Reading an Antibody Interface One Substitution at a Time

The target is a Roadblock/LAMTOR2 domain-containing protein from Methanomicrobiales, and the sequence shown may be one domain of it.

Target sequence: MLKQILNKFLILHDVQAAIVIQENGEIIQSMKSGIMIKEELQEVIATIMLDSKKTAAQFGNASLSMVFVEFSDHFLILGPVMEEFYLVVIAKNTANIGQITYEMKKNQDAIVSLL

The site combines several surfaces. One long helix near the end of the chain supplies Met104, Lys105, Lys106, Gln108, Asp109, Ala110, Val112, Ser113 and Leu114. Beside it lie a strand with Pro80, Val81, Met82 and Phe85, a loop from Ser63 to Met66, the acidic pair Glu83 and Glu84, and the chain ends Met1 and Leu115. A binder therefore meets greasy patches, negative charges and exposed backbone.

The binder is an antibody Fv, with a heavy and a light variable domain. Its residues are numbered sequentially along each chain.

Starting design, heavy then light: VH: QVQLQESGAELVRPGASVKLSCKASGYDITGYTVNWVKQRPGQGLEWIGNIFAPWGYTNYNQKFKDKATLTVDKSSNTAYIQLSSPTSEDSAVYYCTRLYRKIQYWGQGTTLTVSA VL: DIQLTQSPALMSASPGEKVTMTCSASSSDILLYWYQQKPRSSPKPWIYLASNLASGVPARFSGSGSGTSYSLTISSMEAEDAATYYCQQLLEKPHTFGGGTKLELK

A model of the two together, with the target as the first chain:
């Protein structure tokens, strides 16, 4: 079950949400803990990923890997799990980014299998 | 439309490194995980490992970690498996697959024969 | 590693017979897939996520199971169903396969 896989992120220190979203803005599954997310986030994520892909294209054969957006008190980590589908993790700015990205990589195949 | 075209049959001497290819057409290979599977004559299927190029993340079955090296070349839209120090135990058909949502799509397989 | 044990390793069925083969897992609630393979051909996706038929698979096939026990059933054997069937799990790496069940036409 995709919820069970995404819950592995919420167990990590200071992680507040894990979201699988399609690039058209449709949320496939969301798991949250103590955070309010506005509906406009879907459109913002799509814009960030589109522009980041354009940026990656400026470096020849580079593929977009992950996008980090840091705010004063939290950050987003966004990355493709496959073409057209993204995994988004929202955490406090005190979270362990390396641990989060490790879990993203570890669970990528299981997430894709459940899409 | 979507195809995984694997390289042709190979005959190699023991110890001579060999590199098998899997060319994707109809899609960008870096958008998807590529898996490699081994099948010896008359035997079952073994998962070798996979690679998801955007994250630079390669996973190996422990049995193959010292045998196989997986890479992807975006410019040629091709995945590779390199087999070090081949022995007769490495004679098999090698398949590449791509995971697309719930289903894996398979290449036609490459037969590798390691001469005695 | 998650071990998958397929039973029986070899079986025969006459046309029209009901066929059932099993895949047992060493861990619970895996992401289970079934493949059909005929000689000199690559494996074909057959059943995904335990119970969903892949495109083009005849309706006489079904998959079931949960936890550690899974099965593939053919409601009425046909000659074209003679093949080797493999299960695979995608929950954890390595994405292990079962040893296969070879189904022969009696």
């Amino acid at each position: 079950m995709l919820k069970q896989i995404l819950n592995k992120f919420l167990i990590l220190h200071d992680v507040q949400a894990a979201i699988v979203i399609q690039e058209n803005g449709e949320i496939i599954q969301s798991m949250k803990s103590g955070i309010m997310i506005k509906e406009e986030l879907q459109e913002v994520i799509a814009t960030i990923m589109l522009d980041s892909k354009k940026t990656a294209a400026q470096f020849g054969n580079a593929s977009l890997s992950m996008v980090f957006v840091e705010f004063s008190d939290h950050f987003l980590i966004l990355g493709p799990v496959m073409e057209e589908f993204y995994l988004v993790v929202i955490a406090k700015n005190t979270a362990n980014i390396g641990q989060i990205t490790y879990e993203m990589k570890k669970n990528q195949d299981a997430i894709v299998s459940l899409l | 439309q979507v195809q995984l075209q694997e390289s042709g049959a190979e005959l190699v001497r023991p110890g001579a490194s060999v590199k098998l290819s899997c060319k994707a057409s109809g899609y960008d290979i870096t958008g998807y995980t590529v898996n490699w599977v081994k099948q010896r004559p008359g035997q079952g299927l073994e998962w070798i490992g996979n690679i998801f190029a955007p994250w630079g993340y390669t996973n190996y079955n422990q049995k193959f970690k010292d045998k196989a090296t997986l890479t992807v070349d975006k410019s040629s839209n091709t995945a590779y498996i390199q087999l070090s120090s081949p022995t007769s135990e490495d004679s098999a058909v090698y398949y590449c697959t791509r995971l697309y949502r719930k289903i894996q799509y398979w290449g036609q397989g490459t037969t590798l024969t390691v001469s005695a | 590693d998650i071990q998958l044990t397929q039973s029986p390793a070899l079986m025969s069925a006459s046309p029209g017979e009901k066929v059932t083969m099993t895949c047992s897992a060493s861990s619970s609630d895996i992401l289970l897939y079934w493949y059909q393979q005929k000689p000199r051909s690559s494996p074909k996706p057959w059943i995904y996520l335990a119970s969903n038929l892949a495109s083009g698979v005849p309706a006489r096939f079904s998959g079931s199971g949960s936890g550690t026990s899974y099965s593939l059933t053919i409601s009425s054997m046909e000659a074209e169903d003679a093949a080797t069937y493999y299960c695979q799990q995608l929950l954890e790496k390595p994405h292990t396969f079962g040893g296969g069940t070879k189904l022969e036409l009696k």

Every structure and every change in binding described here is the output of a computer model judging predicted interfaces; none of it was measured. Each round alters the working design, which is replaced only when a variant is predicted to bind better.

1. Q: Round 1 makes heavy P54V + light Y33M + light L49F. Heavy Pro54, in CDR-H2, hydrogen-bonds through its backbone to target Ser65. Light Tyr33, in CDR-L1, bonds to the backbone of target Ser113, and light Leu49, in CDR-L2, packs against target Leu114. Does the trio help?

A: Predicted affinity decreases, so the starting design remains the working design. Val54 keeps the backbone bond and Phe49 adds packing on target Ser113, but Met33 has no steady target contact. Methionine cannot replace tyrosine's hydroxyl, which may contribute, though the trio hides each share.

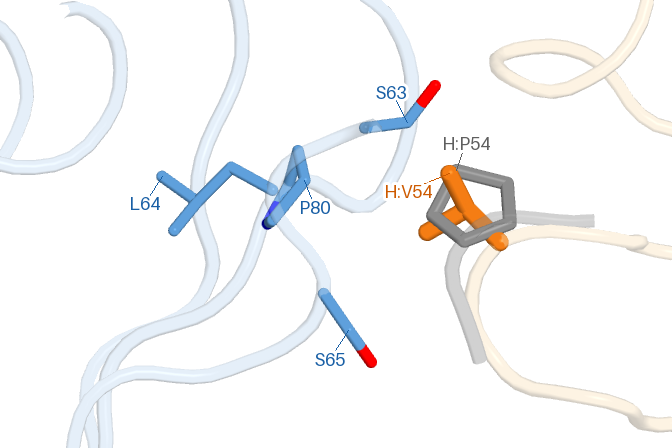
Heavy P54V near target Ser63, Leu64, Ser65 and Pro80, with the old side chain gray, the new one orange and the target's residues blue. Throughout, dashed lines are the polar contacts of just the one model drawn; only those that persist from model to model count as bonds in the text.

2. Q: Round 2 makes heavy Y57T + light L31I. Heavy Tyr57, in CDR-H2, packs on target Lys105. Light Leu31, in CDR-L1, packs on target Ala110 and Leu114. What follows from trimming one side chain and reshaping the other?

A: The pair is predicted to be advantageous and becomes the working design. Thr57 hardly meets Lys105, while Ile31 packs on target Met1 and Leu114. Elsewhere, heavy Tyr100 gains a hydrogen bond to target Glu84. Isoleucine suits a greasy neighborhood, but the pair cannot show which substitution matters.

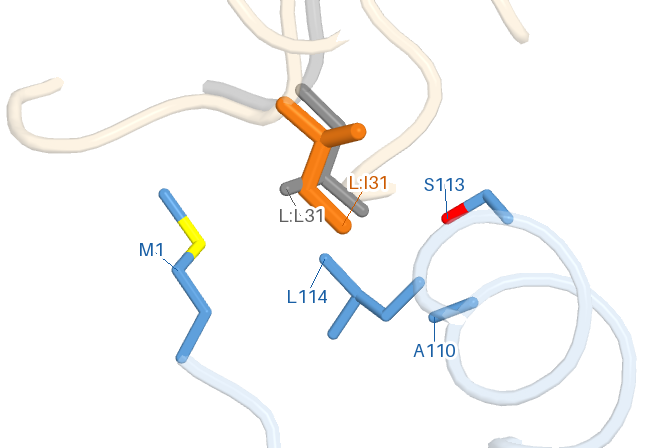
Light L31I near target Met1, Ala110, Ser113 and Leu114.

3. Q: Round 3 makes heavy G31K alone. Gly31, in CDR-H1, shares a backbone-to-backbone hydrogen bond with target Glu83. What might a long, positive side chain add?

A: The substitution is predicted to be tolerated, with affinity about level, and it is not carried forward. Lys31 keeps the backbone bond, packs on Glu83 and forms a salt bridge with it. The charges match, yet the prediction shows no net gain; the contacts do not say why.

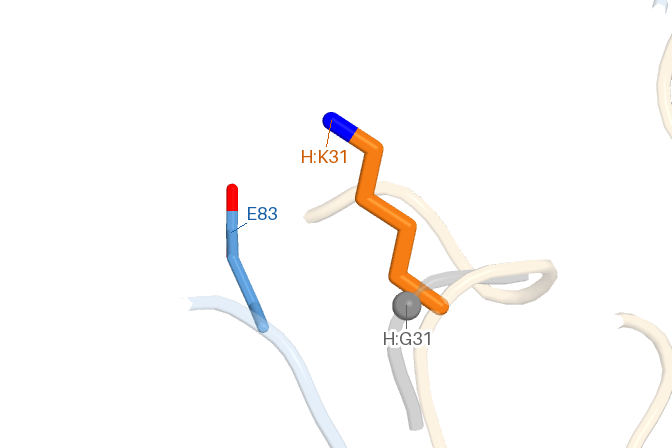
Heavy G31K beside target Glu83.

4. Q: Round 4 makes heavy R101Q + light I31T + light L49S. Heavy Arg101, in CDR-H3, packs on target Phe85. Light Ile31 packs on target Met1 and Leu114, and light Leu49 makes only slight contact with target Ser113 and Leu114. Can smaller or more polar side chains stand in?

A: The trio is predicted to be severely damaging and is dropped. The model no longer settles on a trustworthy binding arrangement, so there are no new contacts to interpret. Losing greasy surface on the light chain and a positive charge on the heavy chain may both matter, but they are not separated here.

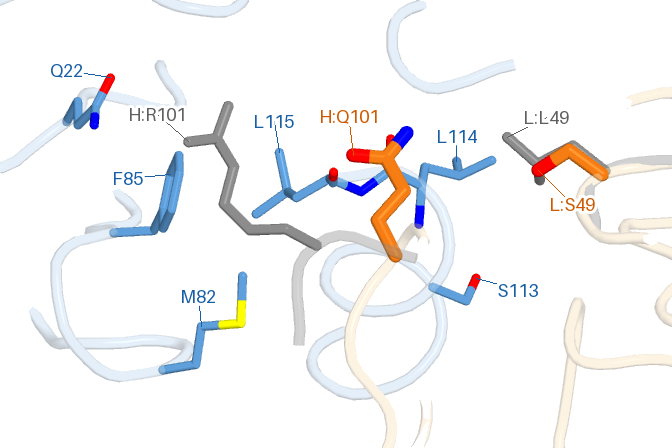
Heavy R101Q and light L49S, laid onto the earlier design's pose, near target Gln22, Met82, Phe85, Ser113, Leu114 and Leu115.

5. Q: Round 5 makes light I31Y alone. Ile31 packs on target Met1 and Leu114. Would a large aromatic ring fill this region better?

A: Predicted affinity decreases, and Ile31 stays. Tyr31 still packs on Met1 and Leu114 and even reaches target Ile5, so the contacts do not explain the loss. Tyrosine's extra bulk may carry a cost that a contact list does not show.

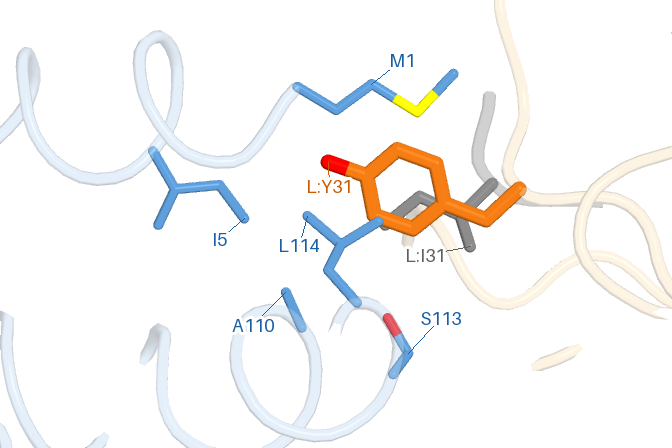
Light I31Y near target Met1, Ile5, Ala110, Ser113 and Leu114.

6. Q: Round 6 makes heavy N50K + light Y33N. Heavy Asn50, in CDR-H2, hydrogen-bonds to target Asp109, and light Tyr33 bonds to the backbone of target Ser113. Does a positive charge near the aspartate pay off?

A: The pair is predicted to be damaging and is set aside. Lys50 does form a salt bridge with Asp109 and a hydrogen bond to target Gln108. However, light His95 loses its own bond to Asp109, and Asn33 has no steady target contact. The new charge pairing may simply not repay those losses.

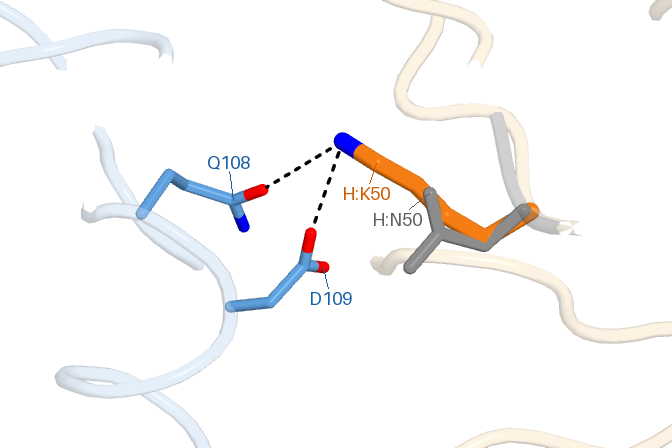
Heavy N50K near target Gln108 and Asp109.

7. Q: Round 7 makes heavy P54N + light I30V + light L49F. Heavy Pro54 packs on target Ser63 and bonds through its backbone to target Ser65. Light Ile30, in CDR-L1, grazes target Met1, and light Leu49 lightly touches target Ser113 and Leu114. Where does this leave binding?

A: Predicted affinity hardly moves, and the working design is unchanged. Asn54 adds a side-chain hydrogen bond to the backbone of target Leu64, and Phe49 packs on Leu114. Meanwhile heavy Phe52 loses its packing on target Pro80, and light Tyr33 loses its bond to Ser113. Gains and losses may roughly cancel.

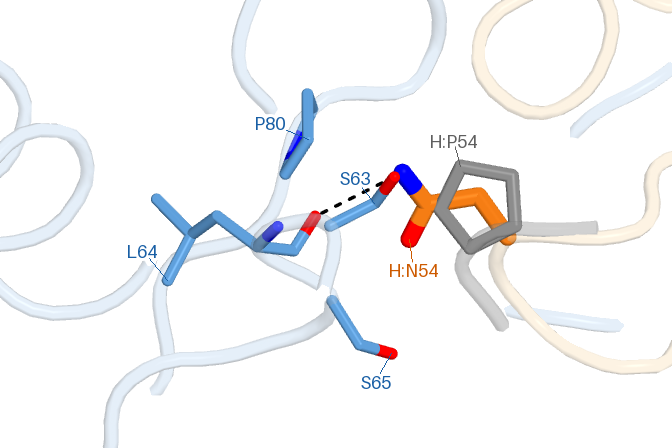
Heavy P54N near target Ser63, Leu64, Ser65 and Pro80.

8. Q: Round 8 makes heavy Y32F + heavy Y100L + light L90M. Heavy Tyr32, in CDR-H1, packs on target Glu83. Heavy Tyr100, in CDR-H3, packs on target Met82 and hydrogen-bonds to target Glu84. Light Leu90, in CDR-L3, packs on target Ser113. Can the interface do without two tyrosine hydroxyls?

A: The trio is predicted to be damaging and goes no further. Phe32 packs on Met82 and Glu83, Leu100 keeps Met82 but loses the bond to Glu84, and Met90 still packs on Ser113. Losing polar groups beside acidic residues is a plausible cause, not an isolated one.

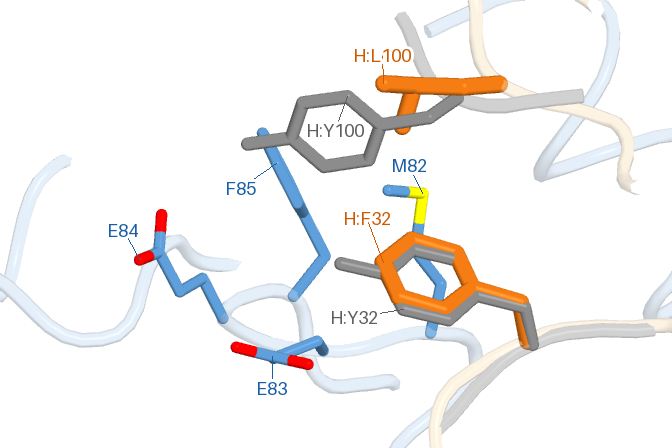
Heavy Y32F and heavy Y100L near target Met82, Glu83, Glu84 and Phe85.

9. Q: Round 9 makes light Y33D alone. Tyr33 hydrogen-bonds to the backbone of target Ser113. How much does that bond count for?

A: Very little, by this prediction: the substitution is tolerated, with affinity about the same, and Tyr33 remains. Asp33 has no steady target contact, while heavy Tyr32 picks up packing on target Met82. The Ser113 bond therefore looks dispensable in this setting.

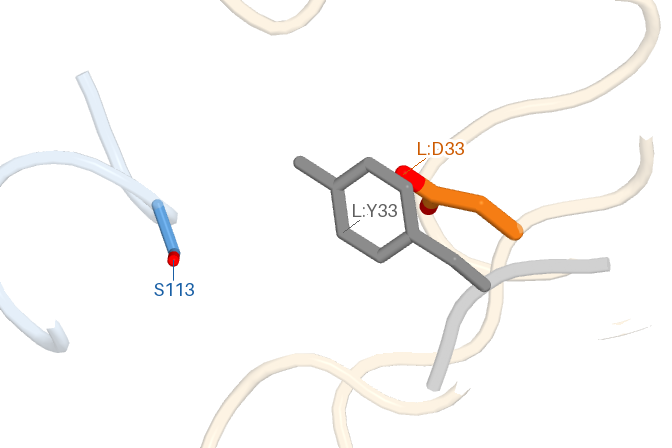
Light Y33D near target Ser113.

10. Q: Round 10 makes heavy F52L + light I31Y. Heavy Phe52, in CDR-H2, packs on target Pro80, Val81, Met82 and Gln108. Light Ile31 packs on target Met1 and Leu114. Is leucine greasy enough to replace the phenylalanine?

A: The pair is predicted to be severely damaging and is rejected. No dependable binding arrangement emerges, so no new contacts can be read. Light I31Y alone cost less in round 5, which points to F52L for the extra loss. Leucine is greasy but lacks the flat aromatic ring.

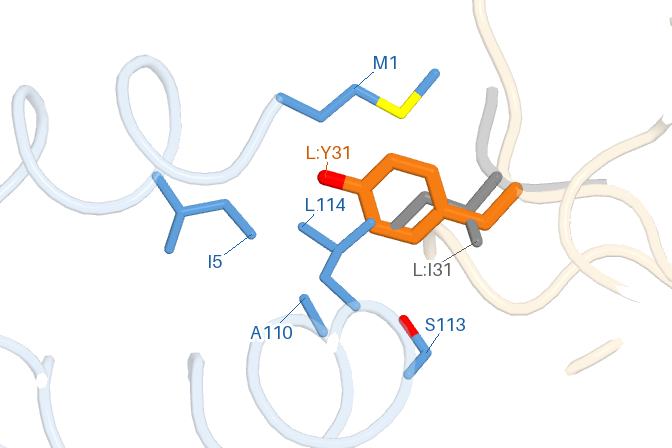
Light I31Y near target Met1, Ile5, Ala110, Ser113 and Leu114.

11. Q: Round 11 makes heavy Y32H alone. Tyr32 packs on target Glu83. What does a smaller, nitrogen-bearing ring do there?

A: It is predicted to be advantageous, and His32 enters the working design. The histidine still packs on Glu83 and adds a hydrogen bond to it. A polar ring that can also carry positive charge plausibly suits an acidic neighbor.

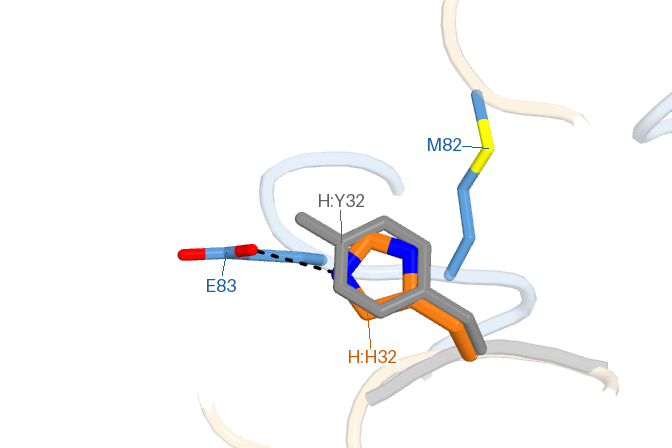
Heavy Y32H near target Met82 and Glu83.

12. Q: Round 12 makes heavy G31N + heavy R101T. Gly31 shares a backbone-to-backbone bond with target Glu83. Arg101 forms a salt bridge with target Glu84 and packs on target Phe85. Can two uncharged polar residues serve here?

A: Predicted affinity decreases, and neither is kept. Asn31 retains the backbone bond and packs on Glu83. Thr101 packs on Phe85 and target Leu115 but, being uncharged, cannot form the salt bridge. That loss is the likelier culprit, though the two were not tested apart.

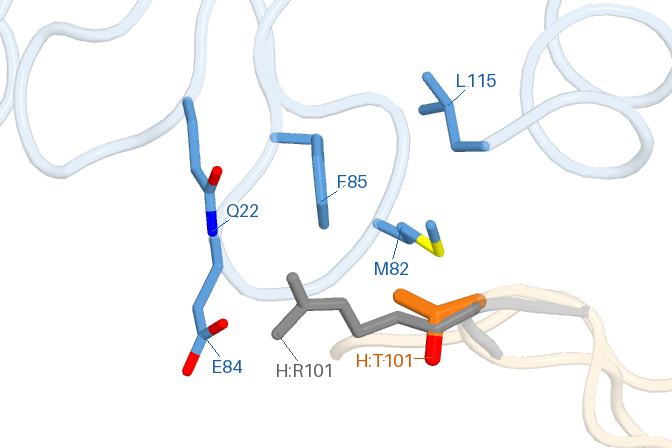
Heavy R101T near target Gln22, Met82, Glu84, Phe85 and Leu115.

13. Q: Round 13 makes heavy P54L alone. Pro54 bonds through its backbone to target Ser65. Does a longer greasy side chain find something to hold?

A: It finds plenty, yet is merely tolerated: predicted affinity is about even, and Pro54 stays. Leu54 packs on target Ser63, Leu64, Ser65 and Pro80 and keeps the backbone bond. In exchange, heavy Thr30 loses its bond to Ser63, His32 its bond to Glu83, and Phe52 its packing on Pro80.

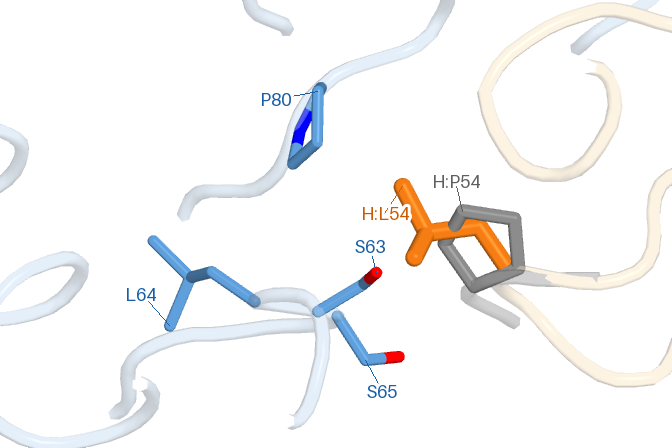
Heavy P54L near target Ser63, Leu64, Ser65 and Pro80.

14. Q: Round 14 makes heavy G31K + heavy T33F + heavy P54L. Gly31 has its backbone bond with target Glu83, Thr33 in CDR-H1 hydrogen-bonds to target Gln108, and Pro54 has its backbone bond to target Ser65. What happens when all three change together?

A: Predicted affinity increases, and all three join the working design. Lys31 packs on Glu83, Phe33 packs on Gln108, Asp109 and Val112, and Leu54 packs on Ser63, Leu64 and Ser65. Lys31 and Leu54 were each neutral alone in earlier rounds, so the aromatic Phe33 may matter most, but it was never tried alone.

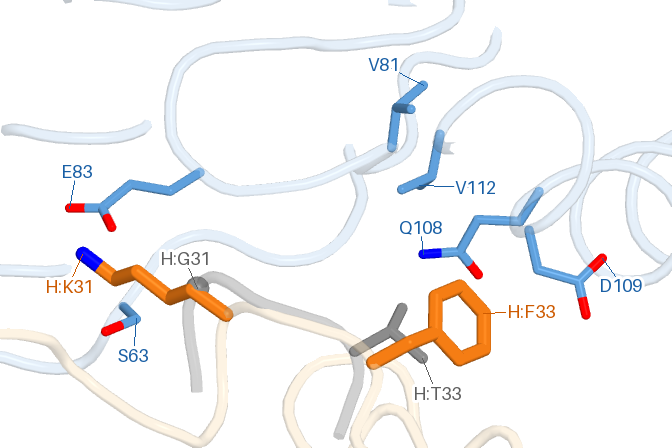
Heavy G31K and heavy T33F near target Ser63, Val81, Glu83, Gln108, Asp109 and Val112.

15. Q: Round 15 makes heavy F33H + light H95Y. Phe33 packs on target Gln108, Asp109 and Val112. Light His95, in CDR-L3, packs on and hydrogen-bonds to Asp109. Would a more polar ring on the heavy chain work as well?

A: The pair is predicted to be severely damaging, and both old residues stay. His33 bonds to and packs on Gln108 but loses Asp109 and Val112. Tyr95 keeps both kinds of contact with Asp109. The smaller greasy surface at 33 is a reasonable suspect, not a proven one.

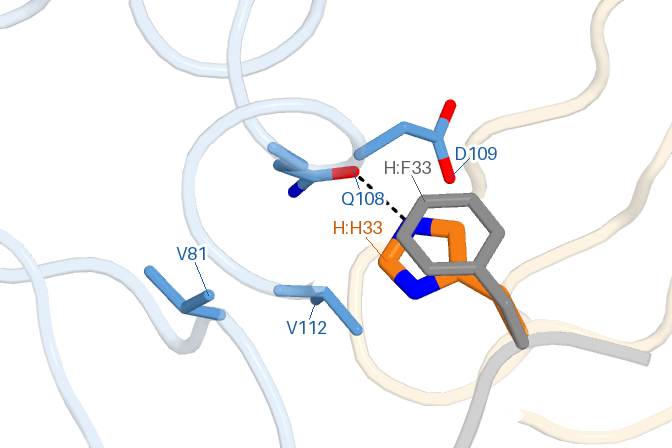
Heavy F33H near target Val81, Gln108, Asp109 and Val112.

16. Q: Round 16 makes heavy N50S alone. Asn50 hydrogen-bonds to target Asp109. Is that bond needed?

A: Apparently not: the change is predicted to be tolerated, with no clear shift in affinity, and Asn50 is retained. The shorter Ser50 has no steady target contact. Light Lys93 and His95 also engage Asp109, which may soften the loss.

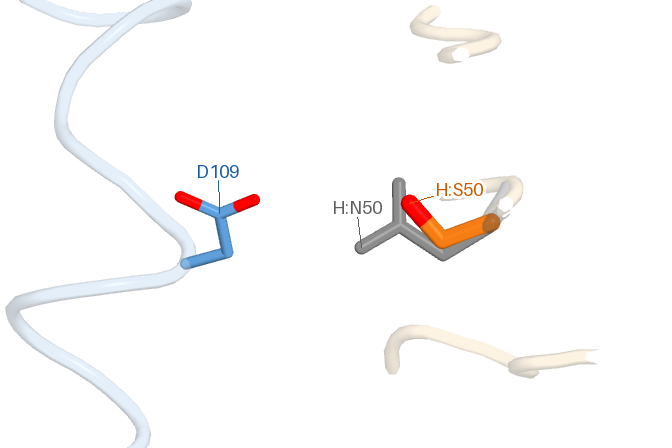
Heavy N50S near target Asp109.

17. Q: Round 17 makes heavy F33M + heavy Y100F. Phe33 packs on target Gln108, Asp109 and Val112. Tyr100 packs on target Met82, Glu83 and Phe85, with hydrogen bonds to Glu84 and the backbone of Glu83. Can a flexible greasy chain and a ring without its hydroxyl do the same work?

A: Predicted affinity decreases, and the working design holds. Met33 packs only on Gln108. Phe100 still packs on Met82 and Phe85, but without a hydroxyl it loses both hydrogen bonds. Either change could contribute.

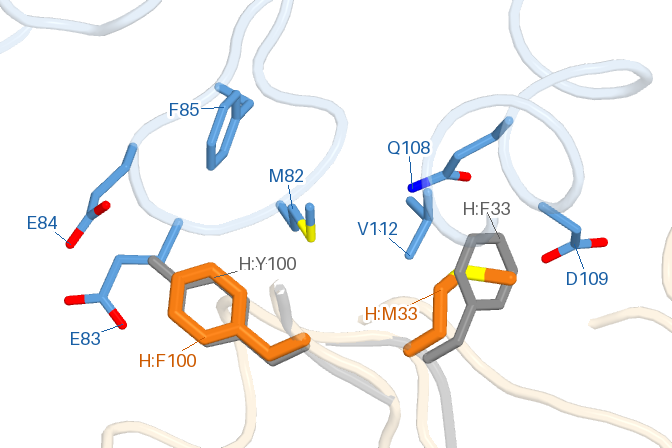
Heavy F33M and heavy Y100F near target Met82, Glu83, Glu84, Phe85, Gln108, Asp109 and Val112.

18. Q: Round 18 makes heavy F52L + light Y33P + light K93R. Phe52 packs on target Pro80, Val81, Met82 and Gln108. Light Tyr33 bonds to the backbone of target Ser113. Light Lys93, in CDR-L3, has a salt bridge with target Asp109 and a bond to the backbone of Lys106. What does this trio do?

A: It is predicted to be severely damaging and is not adopted. Arg93 keeps the salt bridge and bonds to the backbones of Lys105 and Lys106. Pro33 has no steady contact, and Leu52 only grazes Val81 and Gln108. Losing the aromatic ring at 52 is the likeliest reason, though the trio does not isolate it.

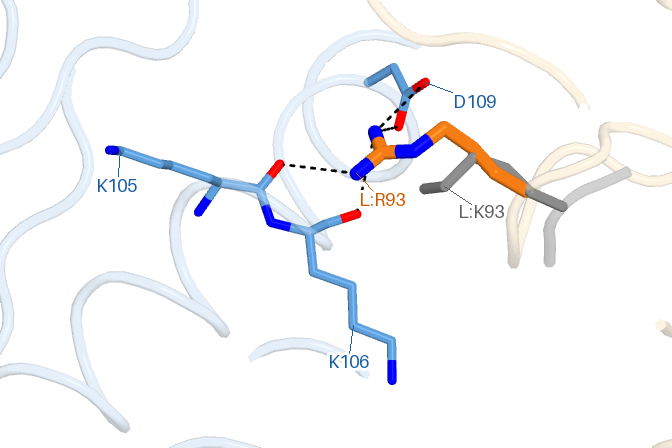
Light K93R near target Lys105, Lys106 and Asp109.

The best design overall is the one adopted in round 14. It carries heavy G31K + Y32H + T33F + P54L + Y57T and light L31I, and its predicted affinity is far higher than the starting design's.

Final design, heavy then light: VH: QVQLQESGAELVRPGASVKLSCKASGYDITKHFVNWVKQRPGQGLEWIGNIFALWGTTNYNQKFKDKATLTVDKSSNTAYIQLSSPTSEDSAVYYCTRLYRKIQYWGQGTTLTVSA VL: DIQLTQSPALMSASPGEKVTMTCSASSSDIILYWYQQKPRSSPKPWIYLASNLASGVPARFSGSGSGTSYSLTISSMEAEDAATYYCQQLLEKPHTFGGGTKLELK

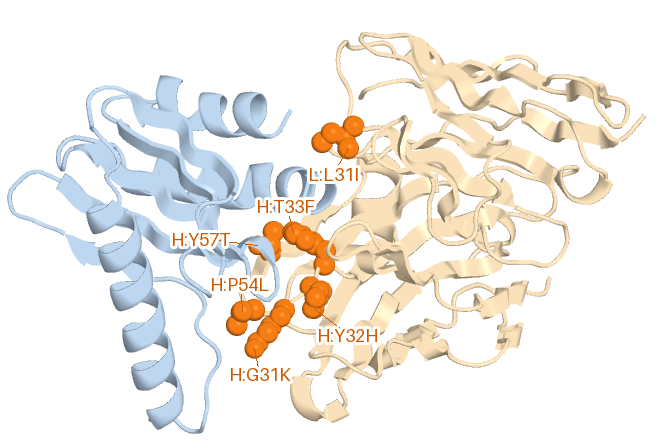
The whole final complex, with the target pale blue, the binder pale orange and the side chains that differ from the start as orange spheres.

What does this target want from a binder? The predictions favor aromatic rings at the center of the heavy chain. Phe52 covers the strand and Gln108, and both variants with leucine there fare very badly. Phe33 arrives in a successful trio, while histidine and methionine there appear only in losing pairs.

Around Glu83 and Glu84, they favor polar or positive side chains. His32 has the clearest support because it was tested alone. Lys31 is neutral alone but part of a gain. Tyr100 and Arg101 look worth keeping, since every variant that replaced them did worse, always with other changes present.

On the light chain, position 31 favors isoleucine: tyrosine is damaging even alone, and threonine appears only in a failed trio. Lys93 and His95 both engage Asp109, but neither was tested alone.

Other positions are more forgiving. Heavy 54 accepts leucine, and light 33 and heavy 50 can each lose a hydrogen bond at little predicted cost. What to avoid is trading away an aromatic ring at heavy 52, adding bulk at light 31, or assuming that a new contact must improve binding. Lys50 gained a salt bridge in a losing pair, and Tyr31 reached more of the target yet was predicted to bind less well.